A shallow patch of threonines and small loop residues gives an antibody little to grip. Such a site, here on a cupin-domain ChrR-like protein from Actinomycetes, mixes exposed nonpolar spots with polar groups and charges of both signs. A binder must cover the first while finding partners for the rest.

Target sequence: MLTRIARWAPGTTSGAEVIRHEYVEEVYLLEGELTDLTLQRTFRPGDYACRPPGMPHGPYTTGTGCVMLEIRYSAG

Starting antibody Fv: VH: QVQLQQPGTELVKPGASVKLSCKASGYTFTRSFMHWVKQRPGQGLEWIGHIYAELRLINYNEKFKRMATLTVDKSSSTAYMQLSSLTSEDSAVYYCARTEIRHYHQIDYWGQGTSVTVSS VL: EIQMTQTTSSLSASLGDRVTISCRASQDIYDTLNWYQQKPDGTVKLLIYYASKLQSGVPSRFSGSGSGTDYSLTISNLEQEDIATYFCQQTDDTPWTFGGGTKLEIK

This is the structural model for those sequences.
């Protein structure tokens, strides 16, 4: 179980590989922009995403930097 | 000293296929997208699609999906685009251009383009 | 698909002039707007990214502005080397799309 505010500096990436995990992850973007390279979608402030267990996602990148609310928990 | 090397010209017959190459140097090839862009003589630019080299994640413009195939060879830092079933409407200059993943929205280096002429 | 419109297809100006090239998006693109210069020999270079940020190595007489759906490229103090076609491009959503281009000639 985790709830946090995360800040990424301009030019940050999560790495080169696709991410999978067994917990549910919810993300709400507060500032800047964040791109999911698997979805090829750029999230903006006010955007929300939920990653169910096992969903491939990322890697992520931000050119401008971003701030997000992250929530992680087990589905069952 | 980023460089994208493309052959200057290709001559092909209608109905044939061609495989265009783009050899990259001066940067980490696998941490980038390679884009392909078409320009007919005297016309604007059309984005064909891109490929993220590390994972081979591809997005095609639907307009080109049935005739273009994007691949990469990581060991030689070379991107390829195969164009199939060519017609005279496919005569154009084809550019490769790169985006680093850390700067996803910036196509910051372009090749000189390959001029493809389709004629009988 | 996001349409990008450059209503001026060609523009003629004198050396030393200041010119502005307009670009309109069919929907908000959140400043993910690039400007490119294509020289007569076909060479393409990125000038501006994120609507207003100057690419490294590009002269400061180039500037970009705008937001939402309306964007502009301004070239101050025109030089002979600025003879080119200028394209805007959005990267907000795939397919990525270009404006039709504005050909700049110096009279």
């Amino acid at each position: 179980m985790l709830t946090r505010i995360a800040r990424w500096a301009p030019g940050t990436t999560s790495g080169a590989e696709v991410i999978r995990h067994e917990y549910v992850e919810e993300v709400y973007l507060l500032e800047g922009e964040l791109t999911d390279l698997t979805l090829q979608r750029t999230f903006r402030p006010g955007d929300y995403a939920c990653r169910p267990p096992g969903m491939p996602h990322g890697p992520y990148t931000t050119g401008t930097g971003c701030v997000m609310l992250e929530i992680r928990y087990s589905a069952g | 000293q980023v460089q994208l090397q493309q052959p200057g010209t290709e001559l092909v017959k209608p109905g044939a296929s061609v495989k265009l190459s783009c050899k990259a140097s001066g940067y980490t090839f696998t941490r980038s997208f390679m884009h392909w862009v078409k320009q007919r003589p005297g016309q604007g630019l059309e984005w064909i699609g891109h490929i993220y080299a590390e994972l081979r994640l591809i997005n095609y413009n639907e307009k080109f999906k049935r005739m273009a195939t994007l691949t990469v060879d990581k060991s030689s830092s070379t991107a390829y685009m195969q164009l199939s079933s060519l017609t005279s409407e496919d005569s154009a200059v084809y550019y490769c251009a790169r985006t680093e993943i850390r700067h996803y929205h910036q196509i910051d280096y372009w090749g000189q383009g390959t001029s493809v002429t389709v004629s009988s | 698909e996001i349409q990008m419109t450059q209503t001026t297809s060609s523009l003629s100006a004198s050396l030393g002039d200041r010119v502005t090239i307009s670009c309109r998006a069919s929907q908000d693109i959140y400043d993910t707007l690039n400007w490119y210069q294509q020289k007569p020999d076909g060479t393409v270079k990125l000038l501006i990214y994120y609507a207003s940020k100057l690419q490294s190595g590009v002269p400061s007489r180039f500037s970009g502005s705008g937001s939402g759906t309306d964007y502009s490229l301004t070239i101050s103090n025109l030089e002979q080397e600025d003879i080119a076609t200028y394209f805007c491009q959005q990267t907000d959503d795939t397919p990525w799309t270009f404006g039709g281009g504005t050909k700049l000639e110096i009279k």

Binder residues carry H: for the heavy chain or L: for the light, and target residues have no prefix. Numbering runs sequentially along each chain. The structures and binding effects below, however plausible, are computed rather than measured. Each mutant is compared with its parent, the best design so far.

## Mutant 1

The substitutions are L to M at position H:55, L to I at H:57 and D to N at L:31. H:L55 rests on P59, H:L57 grazes L37, T38 and Q40, and L:D31 has no lasting contact.

Owing to these substitutions, the modelled complex strengthens. H:M55 lies against E17 and V18, while H:I57 stays peripheral and L:N31 remains free. Methionine's flexible reach may suit this loop, though its share of the gain is unknown. All three carry forward in the new parent.

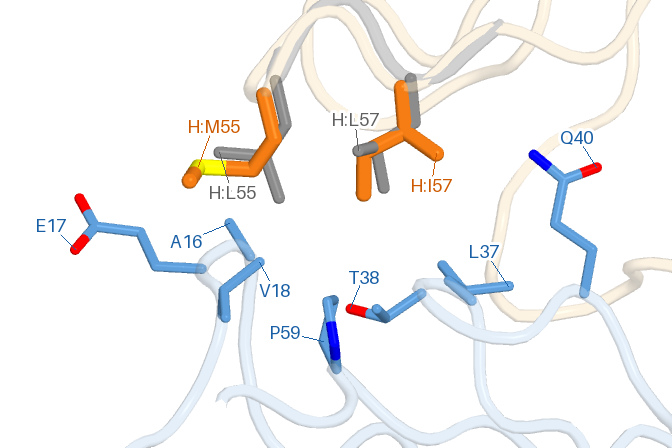
L to M at H:55 and L to I at H:57 near E17, V18 and P59, with old side chains gray, new ones orange and target residues blue. In every panel, a dashed line is a polar contact in that particular model; the discussion ignores those that don't recur across predictions.

## Mutant 2

This mutant combines I to V at H:57, H to S at H:103 and Y to G at L:50. The heavy-chain residues only brush the target, whereas L:Y50 hydrogen-bonds to E33 and leans on T64.

In their presence, predicted binding appears greatly diminished, and no reliable arrangement emerges. Losing the tyrosine's ring and hydroxyl is a plausible cause. The parent stays.

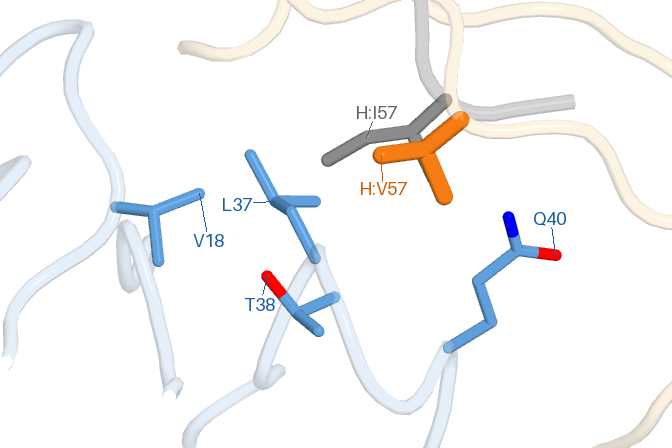
I to V at H:57, beside V18, L37, T38 and Q40.

## Mutant 3

Next come Y to L at H:52, M to L at H:55 and I to V at H:101. H:Y52 hydrogen-bonds to the A16 backbone and covers L37 and P59. H:M55 meets E17 and V18, and H:I101 touches T13 and L37 while its backbone bonds to T61.

If these are made, the binder is expected to bind far worse. H:L52 loses the hydrogen bond, H:L55 returns to P59, and H:V101 no longer reaches T13. The shorter side chains probably leave the site underfilled.

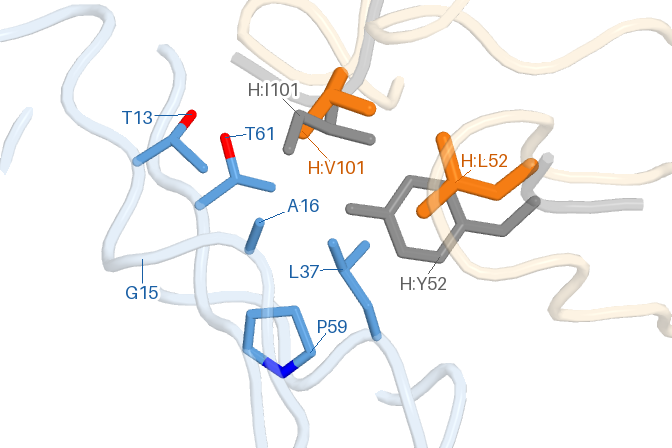
I to V at H:101 and Y to L at H:52, with T13, A16, L37 and P59.

## Mutant 4

M to L at H:55 joins H to R at H:105 and T to V at L:32. H:M55 contacts E17 and V18, H:H105 hydrogen-bonds to T42, and L:T32 skims R44.

With these substitutions, the predicted complex holds about as before. H:R105 keeps the T42 bond and forms a salt bridge with E33, though near the like-charged R44. H:L55 and L:V32 make only glancing contact. Gains and losses may cancel, and the parent is retained.

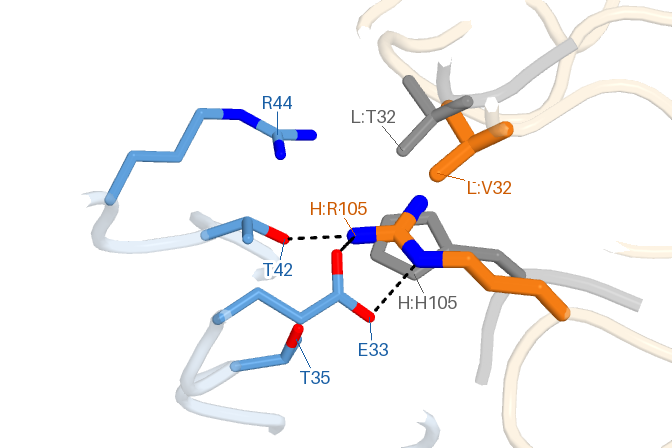
H to R at H:105 and T to V at L:32, near E33, T42 and R44.

## Mutant 5

The substitutions are Y to F at H:52, R to N at H:102 and Y to H at L:50. The tyrosines hydrogen-bond to A16 and E33 respectively, and H:R102 lies over G11.

In their presence, modelled binding appears sharply reduced, with no dependable placement. Both rings stay aromatic, so the missing hydroxyls may matter, as may the lost arginine.

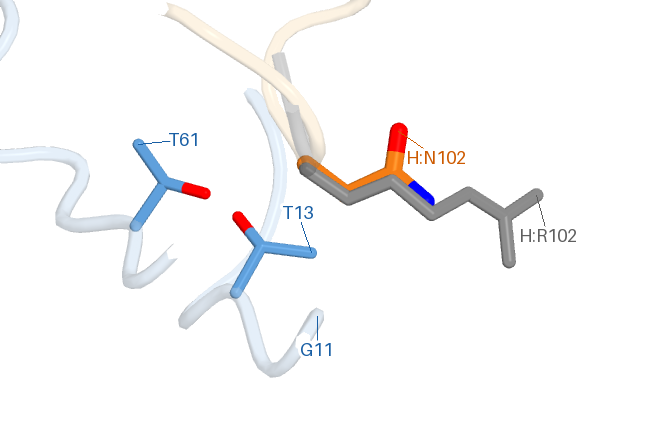
R to N at H:102, with G11, T13 and T61.

## Mutant 6

Here I to V at H:101 accompanies D to G at L:92 and T to N at L:94. H:I101 touches T13 and L37, L:D92 forms a salt bridge with R44, and L:T94 brushes Q40.

If these are made, the binder is predicted to bind much worse, and its position becomes uncertain. Giving up a charge pair along with nonpolar bulk could account for this.

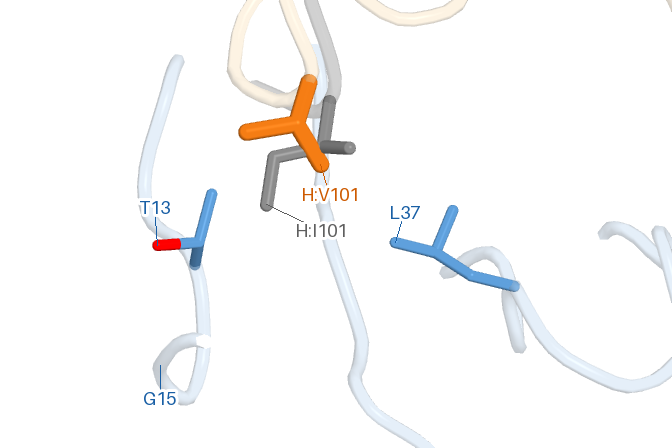
I to V at H:101, near T13, G15 and L37.

## Mutant 7

This mutant pairs H to A at H:105 with T to D at L:32. The histidine bonds to T42, and the threonine lightly meets R44.

Owing to the pair, the computed complex weakens greatly and has no trustworthy geometry. Alanine cannot keep the side-chain hydrogen bond, and an aspartate that might attract R44 could also repel E33.

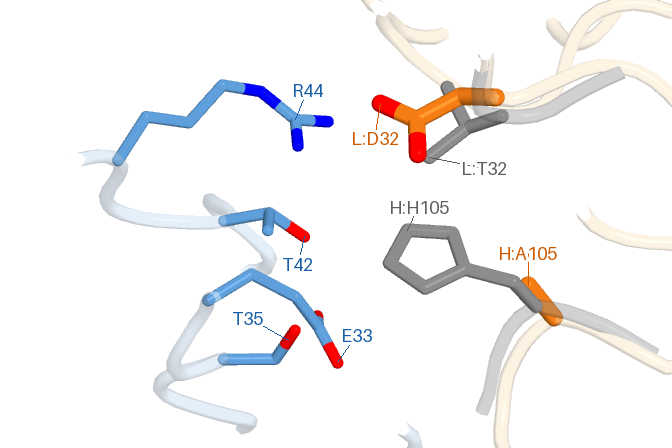
H to A at H:105 and T to D at L:32, overlaid on the parent's pose near E33, T42 and R44.

## Mutant 8

I to V at H:101 now comes with H to D at H:105. The old residues contact T13 and L37, and T42, respectively.

In their presence, predicted binding appears far weaker, and the binder finds no convincing seat. Aspartate would bring negative charge toward E33, although the valine may also contribute.

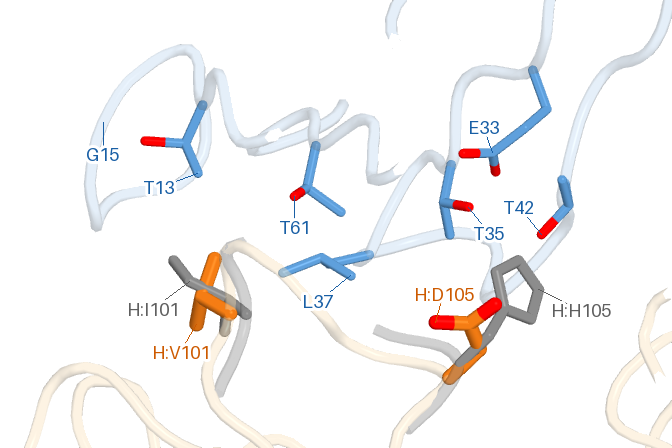
I to V at H:101 and H to D at H:105, overlaid on the parent's pose with L37, E33 and T42.

## Mutant 9

The only substitution is D to W at L:92, where the aspartate pairs with R44.

If it is made, the binder is expected to bind far worse, with no credible docking. This position alone is responsible, probably through the lost salt bridge, perhaps also through tryptophan's bulk.

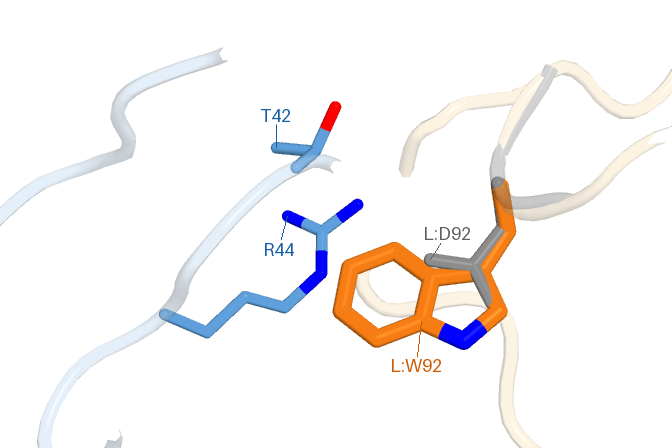
D to W at L:92, overlaid on the parent's pose beside T42 and R44.

## Mutant 10

M to L at H:55 is combined with Y to F at H:104. The methionine rests on E17 and V18, and the tyrosine on T35 and L37.

Owing to these substitutions, the modelled complex weakens markedly. H:F104 keeps the ring's contacts, while H:L55 sits loosely and H:I101 leaves T13. These small shifts do not readily explain so large a loss.

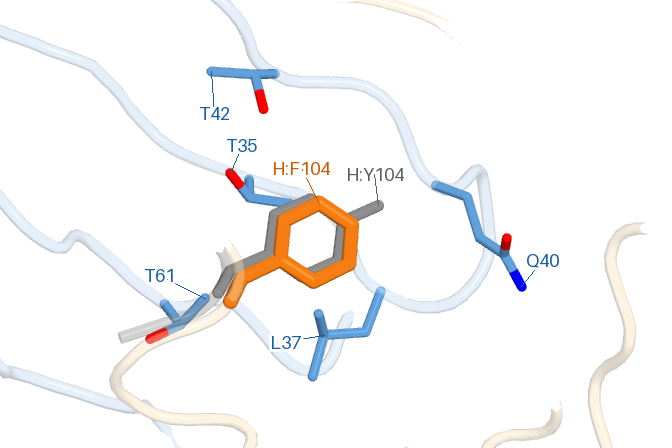
Y to F at H:104, with T35, L37 and Q40.

## Mutant 11

The substitutions are Y to W at H:52, N to S at H:59 and D to S at L:92. The old residues bond to the A16 backbone, Q40 and R44, respectively.

In their presence, predicted binding appears diminished. The binder adopts a different pose, with H:W52 against T13 and G15, H:S59 bonded to E17 and L:S92 to R20. The new contacts apparently fail to repay the lost anchors.

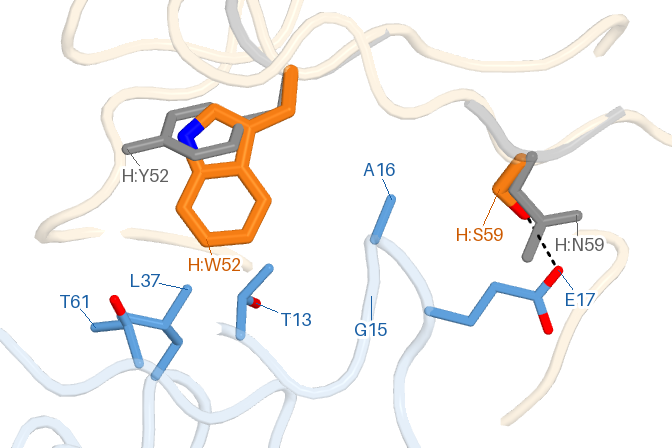
Y to W at H:52 and N to S at H:59 near T13, G15 and E17, with the old binder overlaid on the new pose.

## Mutant 12

H to K at H:50 accompanies Y to N at L:50. The histidine bonds to and lies against Q40, while the tyrosine engages E33 and T64.

If both are made, the binder is predicted to bind much worse. H:K50 keeps only the hydrogen bond, and L:N50 loses E33 and scarcely reaches T64. Asparagine is likely too short to replace tyrosine, though the lysine may share the blame.

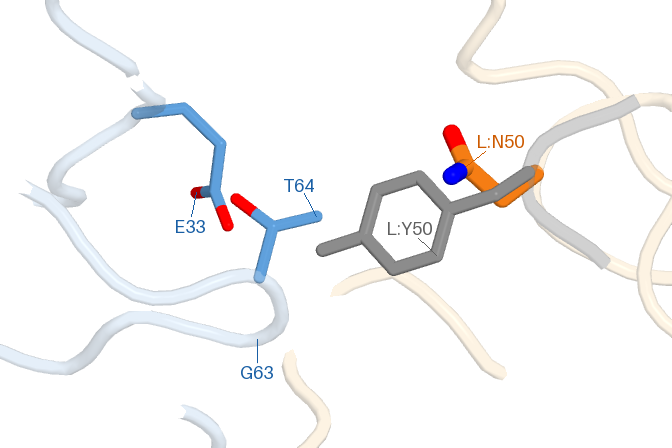
Y to N at L:50, beside E33, G63 and T64.

## Mutant 13

H to R at H:105 is now made alone, replacing the histidine that bonds to T42.

Owing to this substitution, the computed complex strengthens. H:R105 forms a salt bridge with E33 and hydrogen-bonds to T35 and T42. Its long reach and multiple donors seem to outweigh the nearness of R44, suggesting that the accompanying substitutions masked a benefit in mutant 4. This becomes the parent.

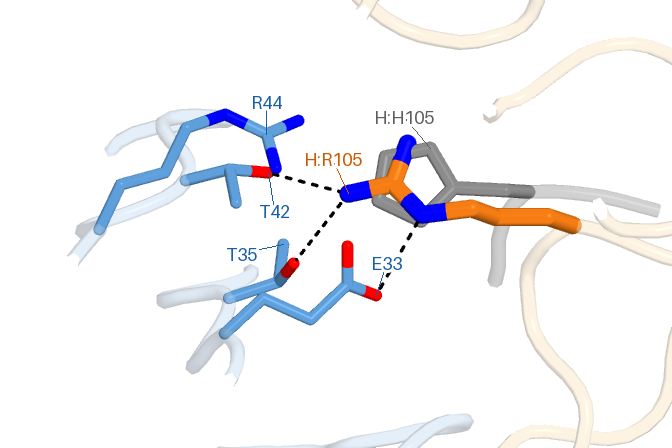
H to R at H:105, among E33, T35, T42 and R44.

## Mutant 14

The substitution is I to F at H:57, where isoleucine now rests against L37.

In its presence, modelled binding appears greatly diminished. The ring touches V18, L37 and T38, but H:Y52 loses its packing against A16, H:M55 against E17 and H:I101 against P59. A larger residue seems to gain contact by unseating its neighbors.

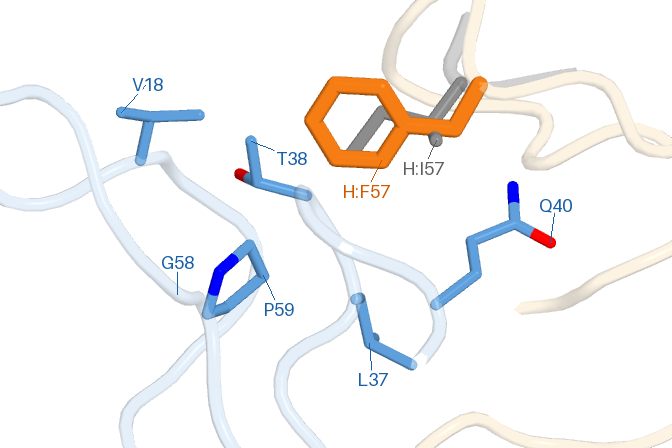
I to F at H:57, near V18, L37, T38 and P59.

## Mutant 15

F to L at H:33 comes with I to L at H:101. Both old residues touch L37, and H:I101 also meets P59 and bonds through its backbone to T61.

If both are made, the binder is expected to bind better. H:L33 still covers L37, and H:L101 keeps the backbone bond while nestling among T13, L37, P59 and T61. H:Y52 regains L37, although H:Y104 gives up a hydrogen bond to Q40. A closer nonpolar fit is the likely reason, and the pair carries forward together.

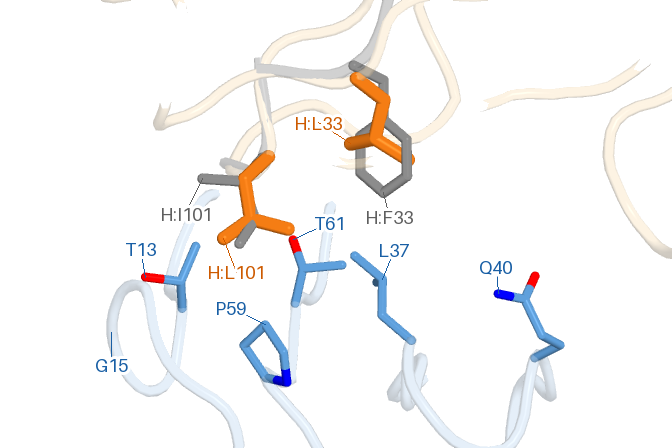
I to L at H:101 and F to L at H:33, with T13, L37, P59 and T61.

## Mutant 16

The substitution is E to F at H:54. The glutamate rests on A16, close to the like-charged E17.

Owing to this substitution, the predicted complex weakens. H:F54 touches both A16 and E17 and removes the apparent repulsion, so the contacts do not explain the loss. The parent is kept.

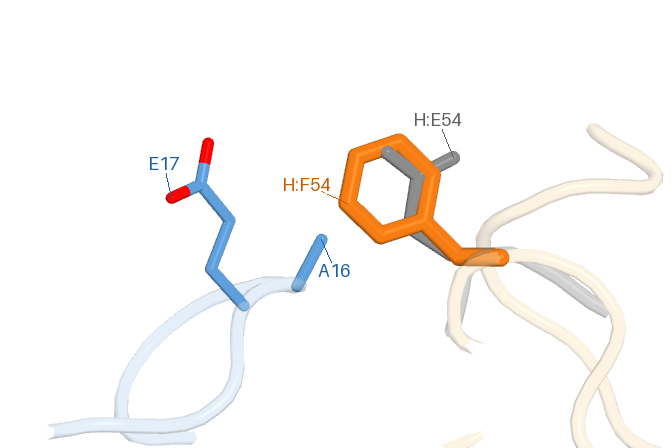
E to F at H:54, beside A16 and E17.

## Mutant 17

This mutant combines Y to F at H:52 with Y to S at H:104. H:Y52 bonds to the A16 backbone and covers A16, L37 and P59, while H:Y104 spans T35, L37 and T61.

In their presence, computed binding appears severely diminished, and no placement can be trusted. Removing an anchoring hydroxyl and a broad ring together plausibly explains it.

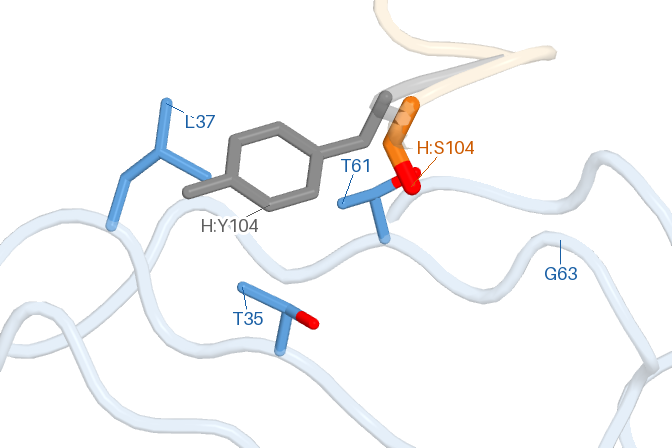
Y to S at H:104, overlaid on the parent's pose with T35, L37 and T61.

## What the target wants

The best design is mutant 15, predicted to bind far better than the start, with a confidently modelled interface. It carries H:L33, H:M55, H:I57, H:L101, H:R105 and L:N31.

Final sequence: VH: QVQLQQPGTELVKPGASVKLSCKASGYTFTRSLMHWVKQRPGQGLEWIGHIYAEMRIINYNEKFKRMATLTVDKSSSTAYMQLSSLTSEDSAVYYCARTELRHYRQIDYWGQGTSVTVSS VL: EIQMTQTTSSLSASLGDRVTISCRASQDIYNTLNWYQQKPDGTVKLLIYYASKLQSGVPSRFSGSGSGTDYSLTISNLEQEDIATYFCQQTDDTPWTFGGGTKLEIK

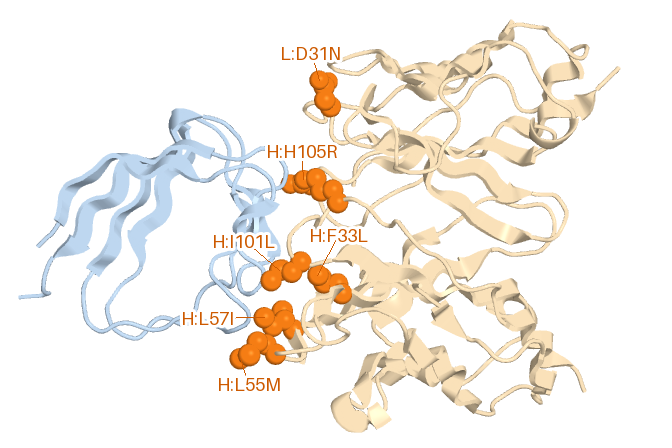
The final complex, with the target pale blue, the binder pale orange and side chains that differ from the start as orange spheres.

The predictions favor a snug nonpolar cover for L37 and P59, built from leucines at H:33 and H:101, isoleucine at H:57 and tyrosines at H:52 and H:104, with methionine at H:55 reaching E17 and V18. Around it they favor hydrogen bonds from H:Y52 to the A16 backbone, from H:H50 and H:N59 to Q40, and from L:Y50 to E33. Single substitutions give the clearest support to arginine at H:105, facing E33, and aspartate at L:92, facing R44.

They disfavor large aromatics at H:54, H:57 and L:92. Less certainly, since these came only in combinations, they disfavor valine at H:101, alanine or aspartate at H:105, and replacing the tyrosines at H:52, H:104 or L:50. Extra contact seems worthwhile only when the surrounding fit survives.